# Swapping residues in a nanobody against a DUF6508 protein

The target was a DUF6508 domain-containing protein from Acetoanaerobium.

Target sequence: MNNKDKKQLLINLHVPNTEYKHEVFYKALQEMDDLIGDYSKYFIDMDVDKALELTATANYELCCALLTLTLREDYWSEGSFEERYKAGQIMDIVNRMIELLE

Starting nanobody, numbered sequentially along the chain: QVQLVESGGGLVQPGGSLRLSCAASGSIFIFNAMGWYRQAPGEQRESVASMTDNGLTYYADSVKGRFTISRDNAKNTVALQMNSLKPEDTAVYYCHAFLDSRDEHERYWGQGTQVTVSS

Co-folded model of the target and the binder:
Amino acid sequence: MNNKDKKQLLINLHVPNTEYKHEVFYKALQEMDDLIGDYSKYFIDMDVDKALELTATANYELCCALLTLTLREDYWSEGSFEERYKAGQIMDIVNRMIELLE
Amino acid sequence: QVQLVESGGGLVQPGGSLRLSCAASGSIFIFNAMGWYRQAPGEQRESVASMTDNGLTYYADSVKGRFTISRDNAKNTVALQMNSLKPEDTAVYYCHAFLDSRDEHERYWGQGTQVTVSS
């Protein structure tokens, strides 16, 4: 997927009426081929909240790792993705990715 | 079979501390994550704290700064240091282990230990 199509897909994630947000974000990152299966190598011995503070200065690859982290965190800590979405942390990553694709 | 055994629950006054421990037996695998959930009567189970095998750590907002999770991967143990306990921390605490297998996500639960914070 080229950068123009990726950017449009990321922009489309701003739709507020998504019932299954985790699935929507997971499928988007999967379709873009930007899921980082080995995301944990970026975040050794780290508090997830501290990892998410990296968003403001992250490059595109690190953003993909951060978004993958938040999606996978929900598997071992149920409800965490919704908490982070409500806190604006998920969309902060998405907005950084859009900025970097310009 | 995998068994998770919790210890360290009890009755404590507000402002007090408790340390929960959990040991996994019957597994030769290092779990991808271990942690603690809690459930008060009439409420949904909630994640309290979790740690992956590489030290990536989650805390619920309600316990940040008061609770500290630690893990020994070689012993398949996880502990929760609970400081500055409040009446709202009263619940049954469940040890949880997560294994990410090729075909499915496997979840294991302890039987629970009661934590009561009351005068």

All structures and outcomes here were computed, and none was measured experimentally.

## Step 1: L56D

Next to the starting design, the L56D variant was predicted to bind far worse. The binder's Leu56, in CDR2, had nestled against the target's Met46, Val48, Leu69 and Trp76. With aspartate there, no reliable binding pose emerged, probably because burying a charge among greasy side chains is costly.

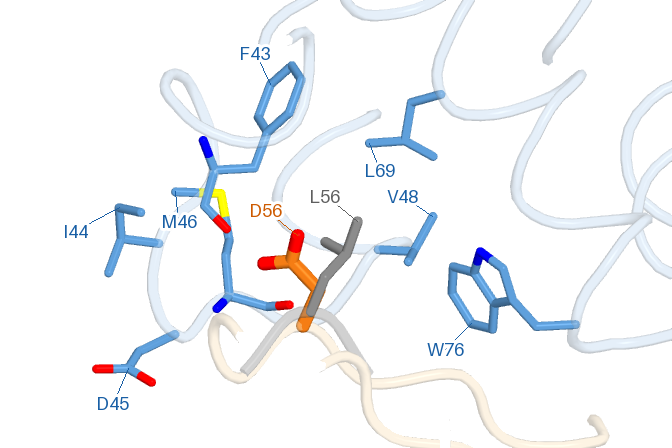
L56D overlaid on the earlier pose near target Met46, Val48, Leu69 and Trp76, with the old side chain gray, the new one orange and target residues blue. Dashes in these pictures mark polar contacts in a single prediction; the text counts only contacts that most of the models share.

## Step 2: L56Y

The thing to know about L56Y is that it greatly weakened the predicted interaction. Again the model could not place the binder with confidence. Tyrosine is largely hydrophobic, but its rigid ring and hydroxyl may not have fitted the pocket that held leucine.

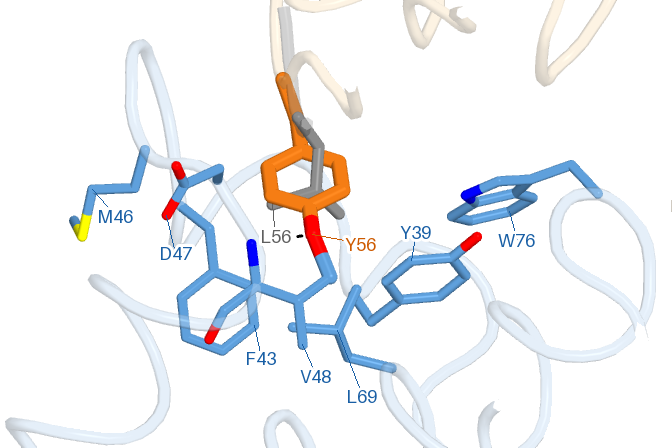
L56Y beside target Met46, Val48, Leu69 and Trp76.

## Step 3: L56M

With L56M introduced, predicted affinity fell. Methionine kept the target's Val48 and Leu69 and reached Phe43, but let go of Met46 and Trp76. Nearby, the binder's Asn54 and Gly55 lost hydrogen bonds, while its Thr57 gained one. Leucine's branched shape seemed to matter as well as its greasiness, and the starting design remained the incumbent, the best so far.

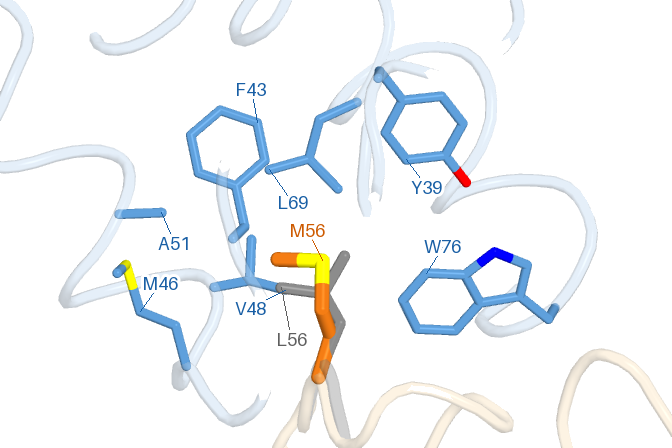
L56M among target Phe43, Met46, Val48, Leu69 and Trp76.

## Step 4: D100E

The D100E variant formed a tighter predicted complex and became the incumbent. Both aspartate and glutamate at this CDR3 position made a salt bridge with the target's Arg72. The extra methylene may have let the charges meet with less strain, although the contacts alone did not show why it helped.

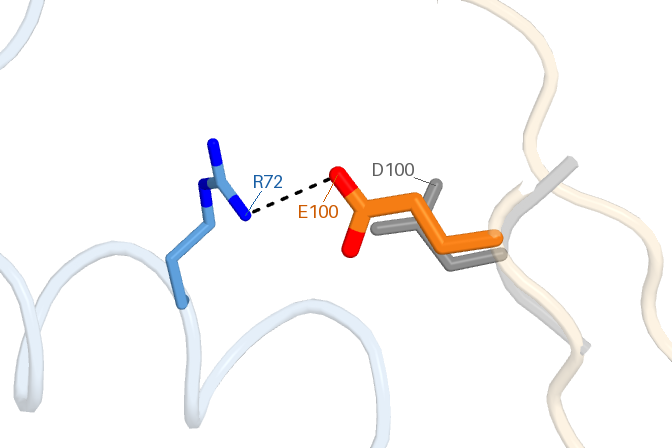
D100E beside target Arg72.

## Step 5: H105F

Carrying H105F, the binder was expected to attach about as firmly as the incumbent. Its His105, in CDR3, had rested on the target's Tyr75, whereas phenylalanine found no lasting partner. That contact appeared dispensable, and the swap was set aside.

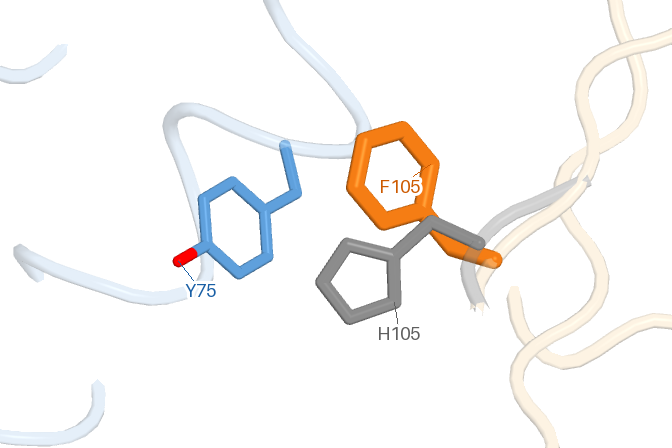
H105F near target Tyr75.

## Step 6: L56N, T57L, Y58I and Y59L

Next to the incumbent, the variant with L56N, T57L, Y58I and Y59L bound far worse in the prediction, with no dependable pose. These CDR2 swaps put a polar amide in the hydrophobic pocket and removed the hydroxyl linking the binder's Tyr58 to the target's Glu83. Earlier steps made L56N a suspect, but its share could not be separated.

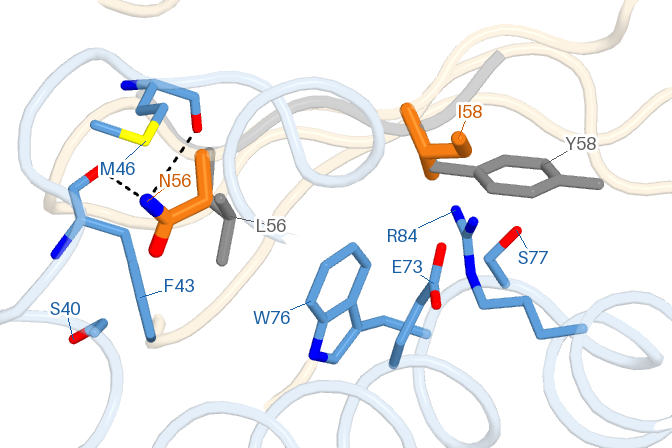
L56N and Y58I near target Phe43, Met46, Trp76 and Ser77.

## Step 7: T57Q, Y59D, H96Y and F98I

Together, T57Q, Y59D, H96Y and F98I left the predicted interaction about the same. The binder's Gln57 kept the backbone hydrogen bonds to the target's Met46 and Val48, which need no particular side chain. In CDR3, Ile98 still touched the target's Tyr75 and Trp76, and Tyr96 added a hydrogen bond to the Trp76 backbone. However, the binder's Asp59 sat near the like-charged target Asp47. Gains and losses may have cancelled, and the incumbent stayed.

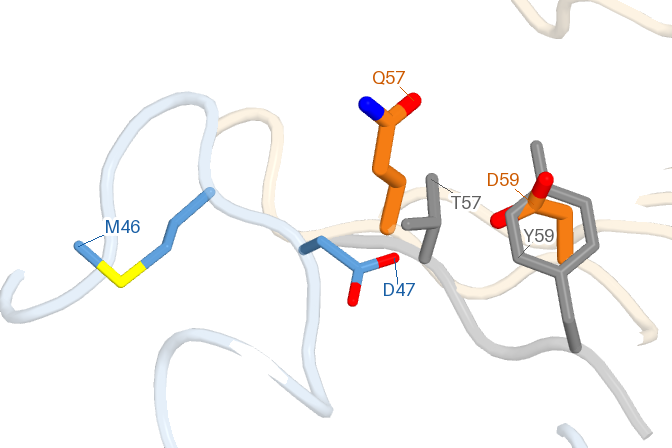
T57Q and Y59D beside target Met46 and Asp47.

## Step 8: S50G and L56F

With S50G and L56F introduced, predicted affinity fell sharply and the pose became uncertain. The binder's Ser50 had hydrogen-bonded to the target's Ser77 and the backbone of Trp76. Glycine removed that side chain while phenylalanine brought another ring to the leucine pocket, and either could have done the damage.

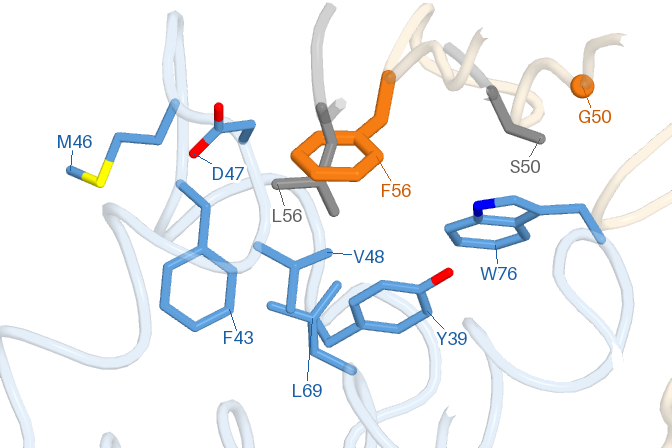
S50G and L56F near target Phe43, Met46, Val48, Leu69 and Trp76.

## Step 9: N54L and H105F

The complex carrying N54L and H105F was computed to be tighter, and both swaps entered the incumbent. In CDR2, Leu54 traded asparagine's hydrogen bond to the target's Ser40 for packing against Ser40 and Lys41, while keeping the backbone bond to Asp45. The binder's Phe105 now lay against the target's Tyr75. Since H105F alone had changed little, N54L was the likelier contributor, though the two may have cooperated.

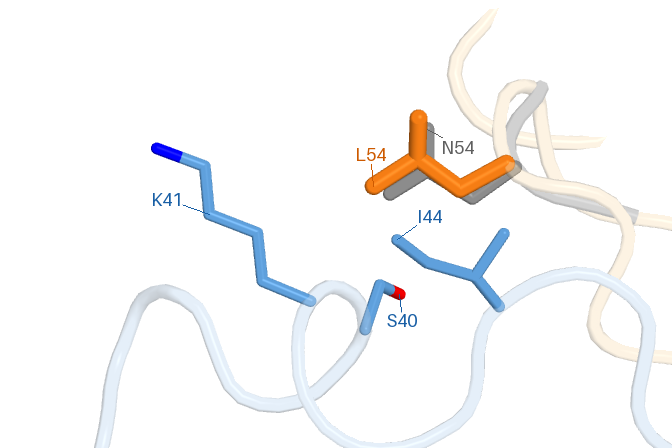
N54L beside target Ser40, Lys41 and Ile44.

## Step 10: S101R

Carrying S101R, the binder was predicted to attach with roughly equal firmness. Neither side chain at this CDR3 position engaged the target consistently, so the added charge apparently had nothing to act on. The swap was not kept.

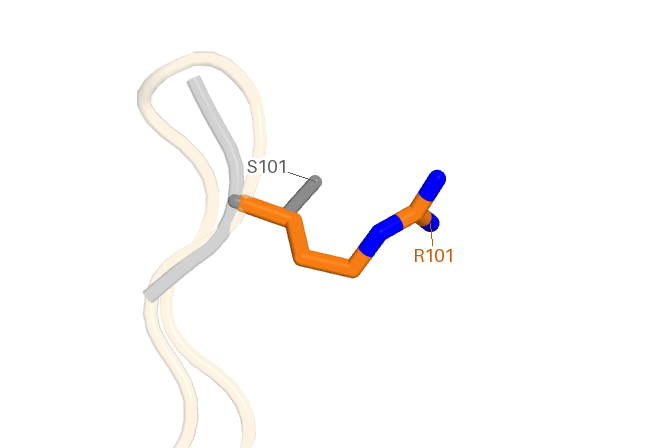
S101R, with no target residue close enough to draw.

## Step 11: Y58R, F98L, E106Y and R107H

Next to the incumbent, the variant with Y58R, F98L, E106Y and R107H was modelled as binding better, and it took over. The binder's Arg58 replaced tyrosine's hydrogen bond to the target's Glu83 with a salt bridge, hydrogen-bonded to Ser77 and lay along Val48 and Trp76, although it also approached the positive Arg84.

In CDR3, Leu98 preserved the packing on the target's Tyr75 and Trp76, His107 gave up arginine's hydrogen bond to the Tyr75 backbone, and position 106 still had no stable contact. The salt bridge was a plausible source of the gain, but no swap was tested alone.

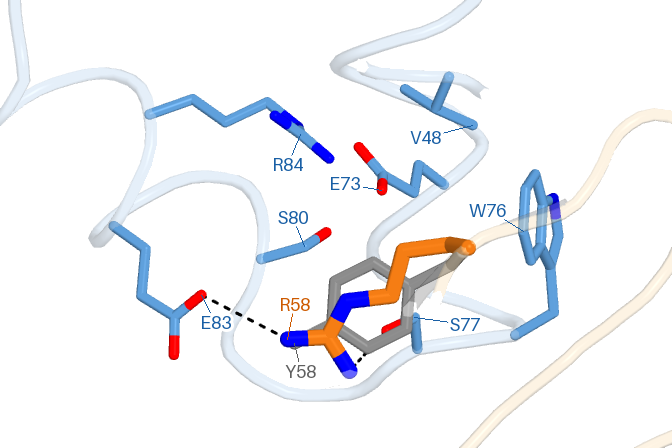
Y58R among target Val48, Trp76, Ser77, Glu83 and Arg84.

## Step 12: L54I, L56T, E100V and F105S

The combination of L54I, L56T, E100V and F105S greatly weakened the predicted interaction, leaving no trustworthy pose. It put a small polar residue in the pocket, removed the charge that paired with the target's Arg72, and took away the ring lying on Arg72 and Tyr75. With so much disturbed, no single cause stood out.

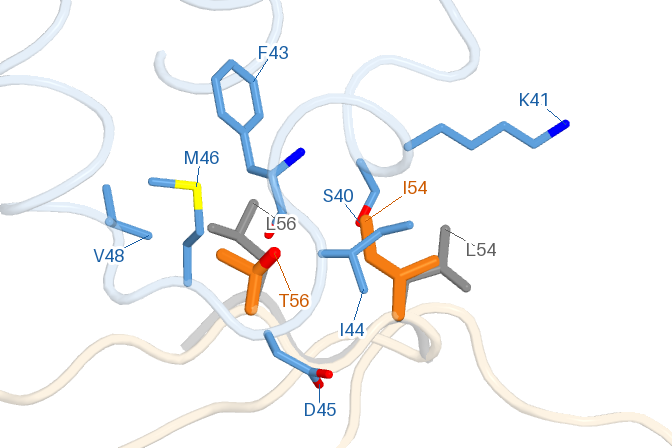
L54I and L56T overlaid on the earlier pose near target Ser40, Lys41, Phe43 and Met46.

## Step 13: L54H and T57L

With L54H and T57L introduced, predicted affinity held roughly steady, and the incumbent stood. The binder's His54 covered the target's Ser40 and Lys41 as leucine had. Its Leu57 retained the backbone bonds and added packing on the target's Asp47. Both positions seemed able to accept different side chains.

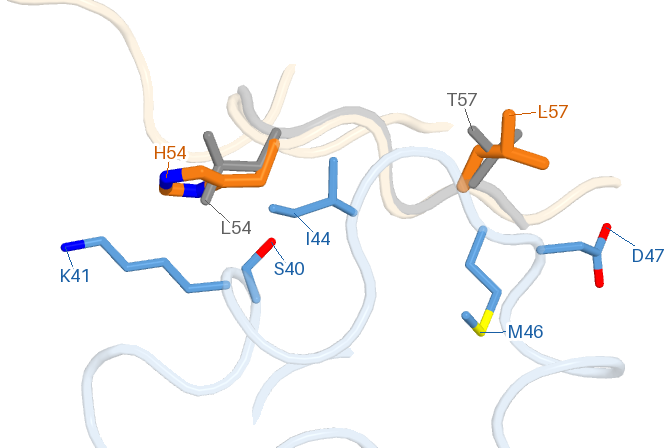
L54H and T57L beside target Ser40, Lys41, Met46 and Asp47.

## Step 14: T52I, G55D, L56Y and T57S

The variant with T52I, G55D, L56Y and T57S formed a far weaker predicted complex, with no convincing pose. L56Y had already been that damaging alone, so it could have accounted for the result. G55D also introduced an acid where glycine had grazed the target's Asp45, but its effect could not be judged separately.

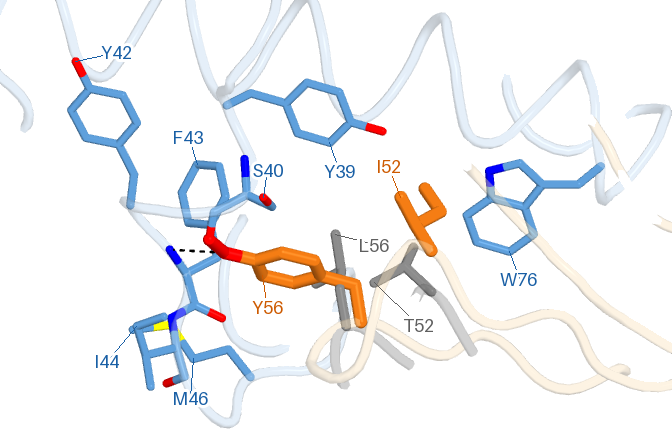
T52I and L56Y near target Tyr39, Ser40, Phe43, Met46 and Trp76.

## Step 15: T52I

Carrying only T52I, the binder was expected to attach less firmly. Its Thr52, in CDR2, had hydrogen-bonded to the target's Ser40 while touching Trp76. Isoleucine kept Trp76 and reached Tyr39 but lacked the hydroxyl, and the binder's Leu56 slipped off Trp76. A new bond from the binder's Asp53 to the target's Ser40 apparently did not compensate, and threonine stayed.

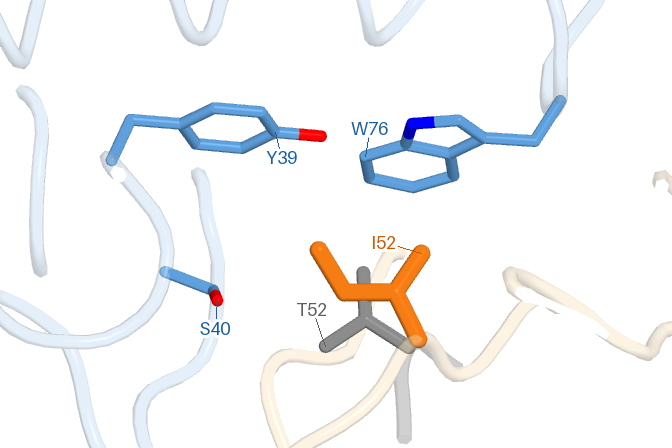
T52I beside target Tyr39, Ser40 and Trp76.

## Step 16: S50K and Y59F

Next to the incumbent, the variant with S50K and Y59F was predicted to bind worse and was dropped. The binder's Lys50 kept serine's contacts with the target's Trp76, and Phe59, like tyrosine, only brushed Asp47. The binder's Arg58 gained a salt bridge to the target's Glu73, but Leu56 again lost Trp76. The long lysine may have crowded this region, though the pair was not separated.

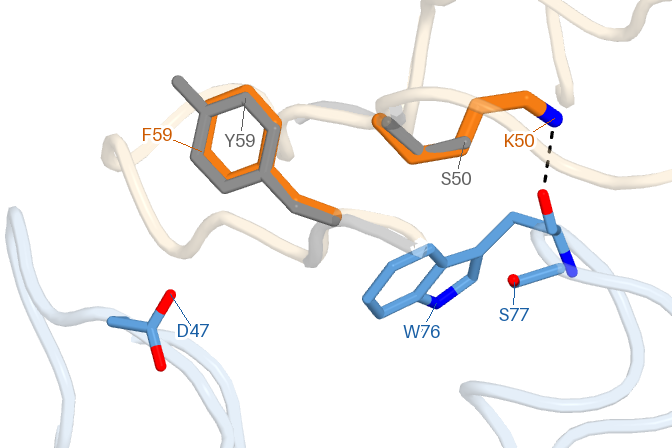
S50K and Y59F near target Asp47, Trp76 and Ser77.

## The resulting design

The best design overall came from step 11 and was predicted to bind far better than the start, in a confidently modelled pose. It carried N54L, Y58R, F98L, D100E, H105F, E106Y and R107H.

Final sequence: QVQLVESGGGLVQPGGSLRLSCAASGSIFIFNAMGWYRQAPGEQRESVASMTDLGLTRYADSVKGRFTISRDNAKNTVALQMNSLKPEDTAVYYCHALLESRDEFYHYWGQGTQVTVSS

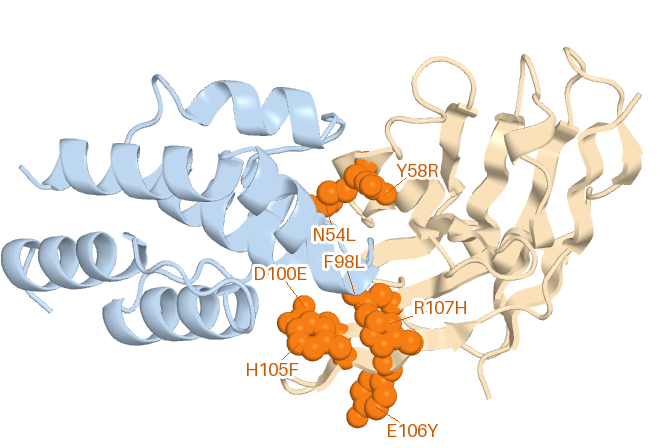
The whole final complex, with the target pale blue, the binder pale orange and side chains that differ from the start as orange spheres.

## What this target wants from a binder

Above all, the predictions favored leucine at binder position 56, in the pocket formed by the target's Tyr39, Phe43, Met46, Val48, Leu69 and Trp76. Around Trp76, they favored the binder's small, polar Ser50 and Thr52, with a hydrophobic residue at 98. Binder positions 54 and 57 supplied backbone hydrogen bonds to the target's stretch from Asp45 to Val48 and were more forgiving, with leucine or histidine at 54 covering the target's Ser40 and Lys41.

Complementary charges surrounded this core. Glutamate was preferred to aspartate at binder position 100, opposite the target's Arg72, and Arg58 in the best design faced the target's Glu83. The untested framework residues Arg45 and Lys64 paired with the target's Glu78 and Asp49, respectively.

The predictions argued against charged, polar or aromatic replacements for the binder's Leu56, and even against methionine. They also disfavored isoleucine at 52 and, less certainly, a long side chain at 50.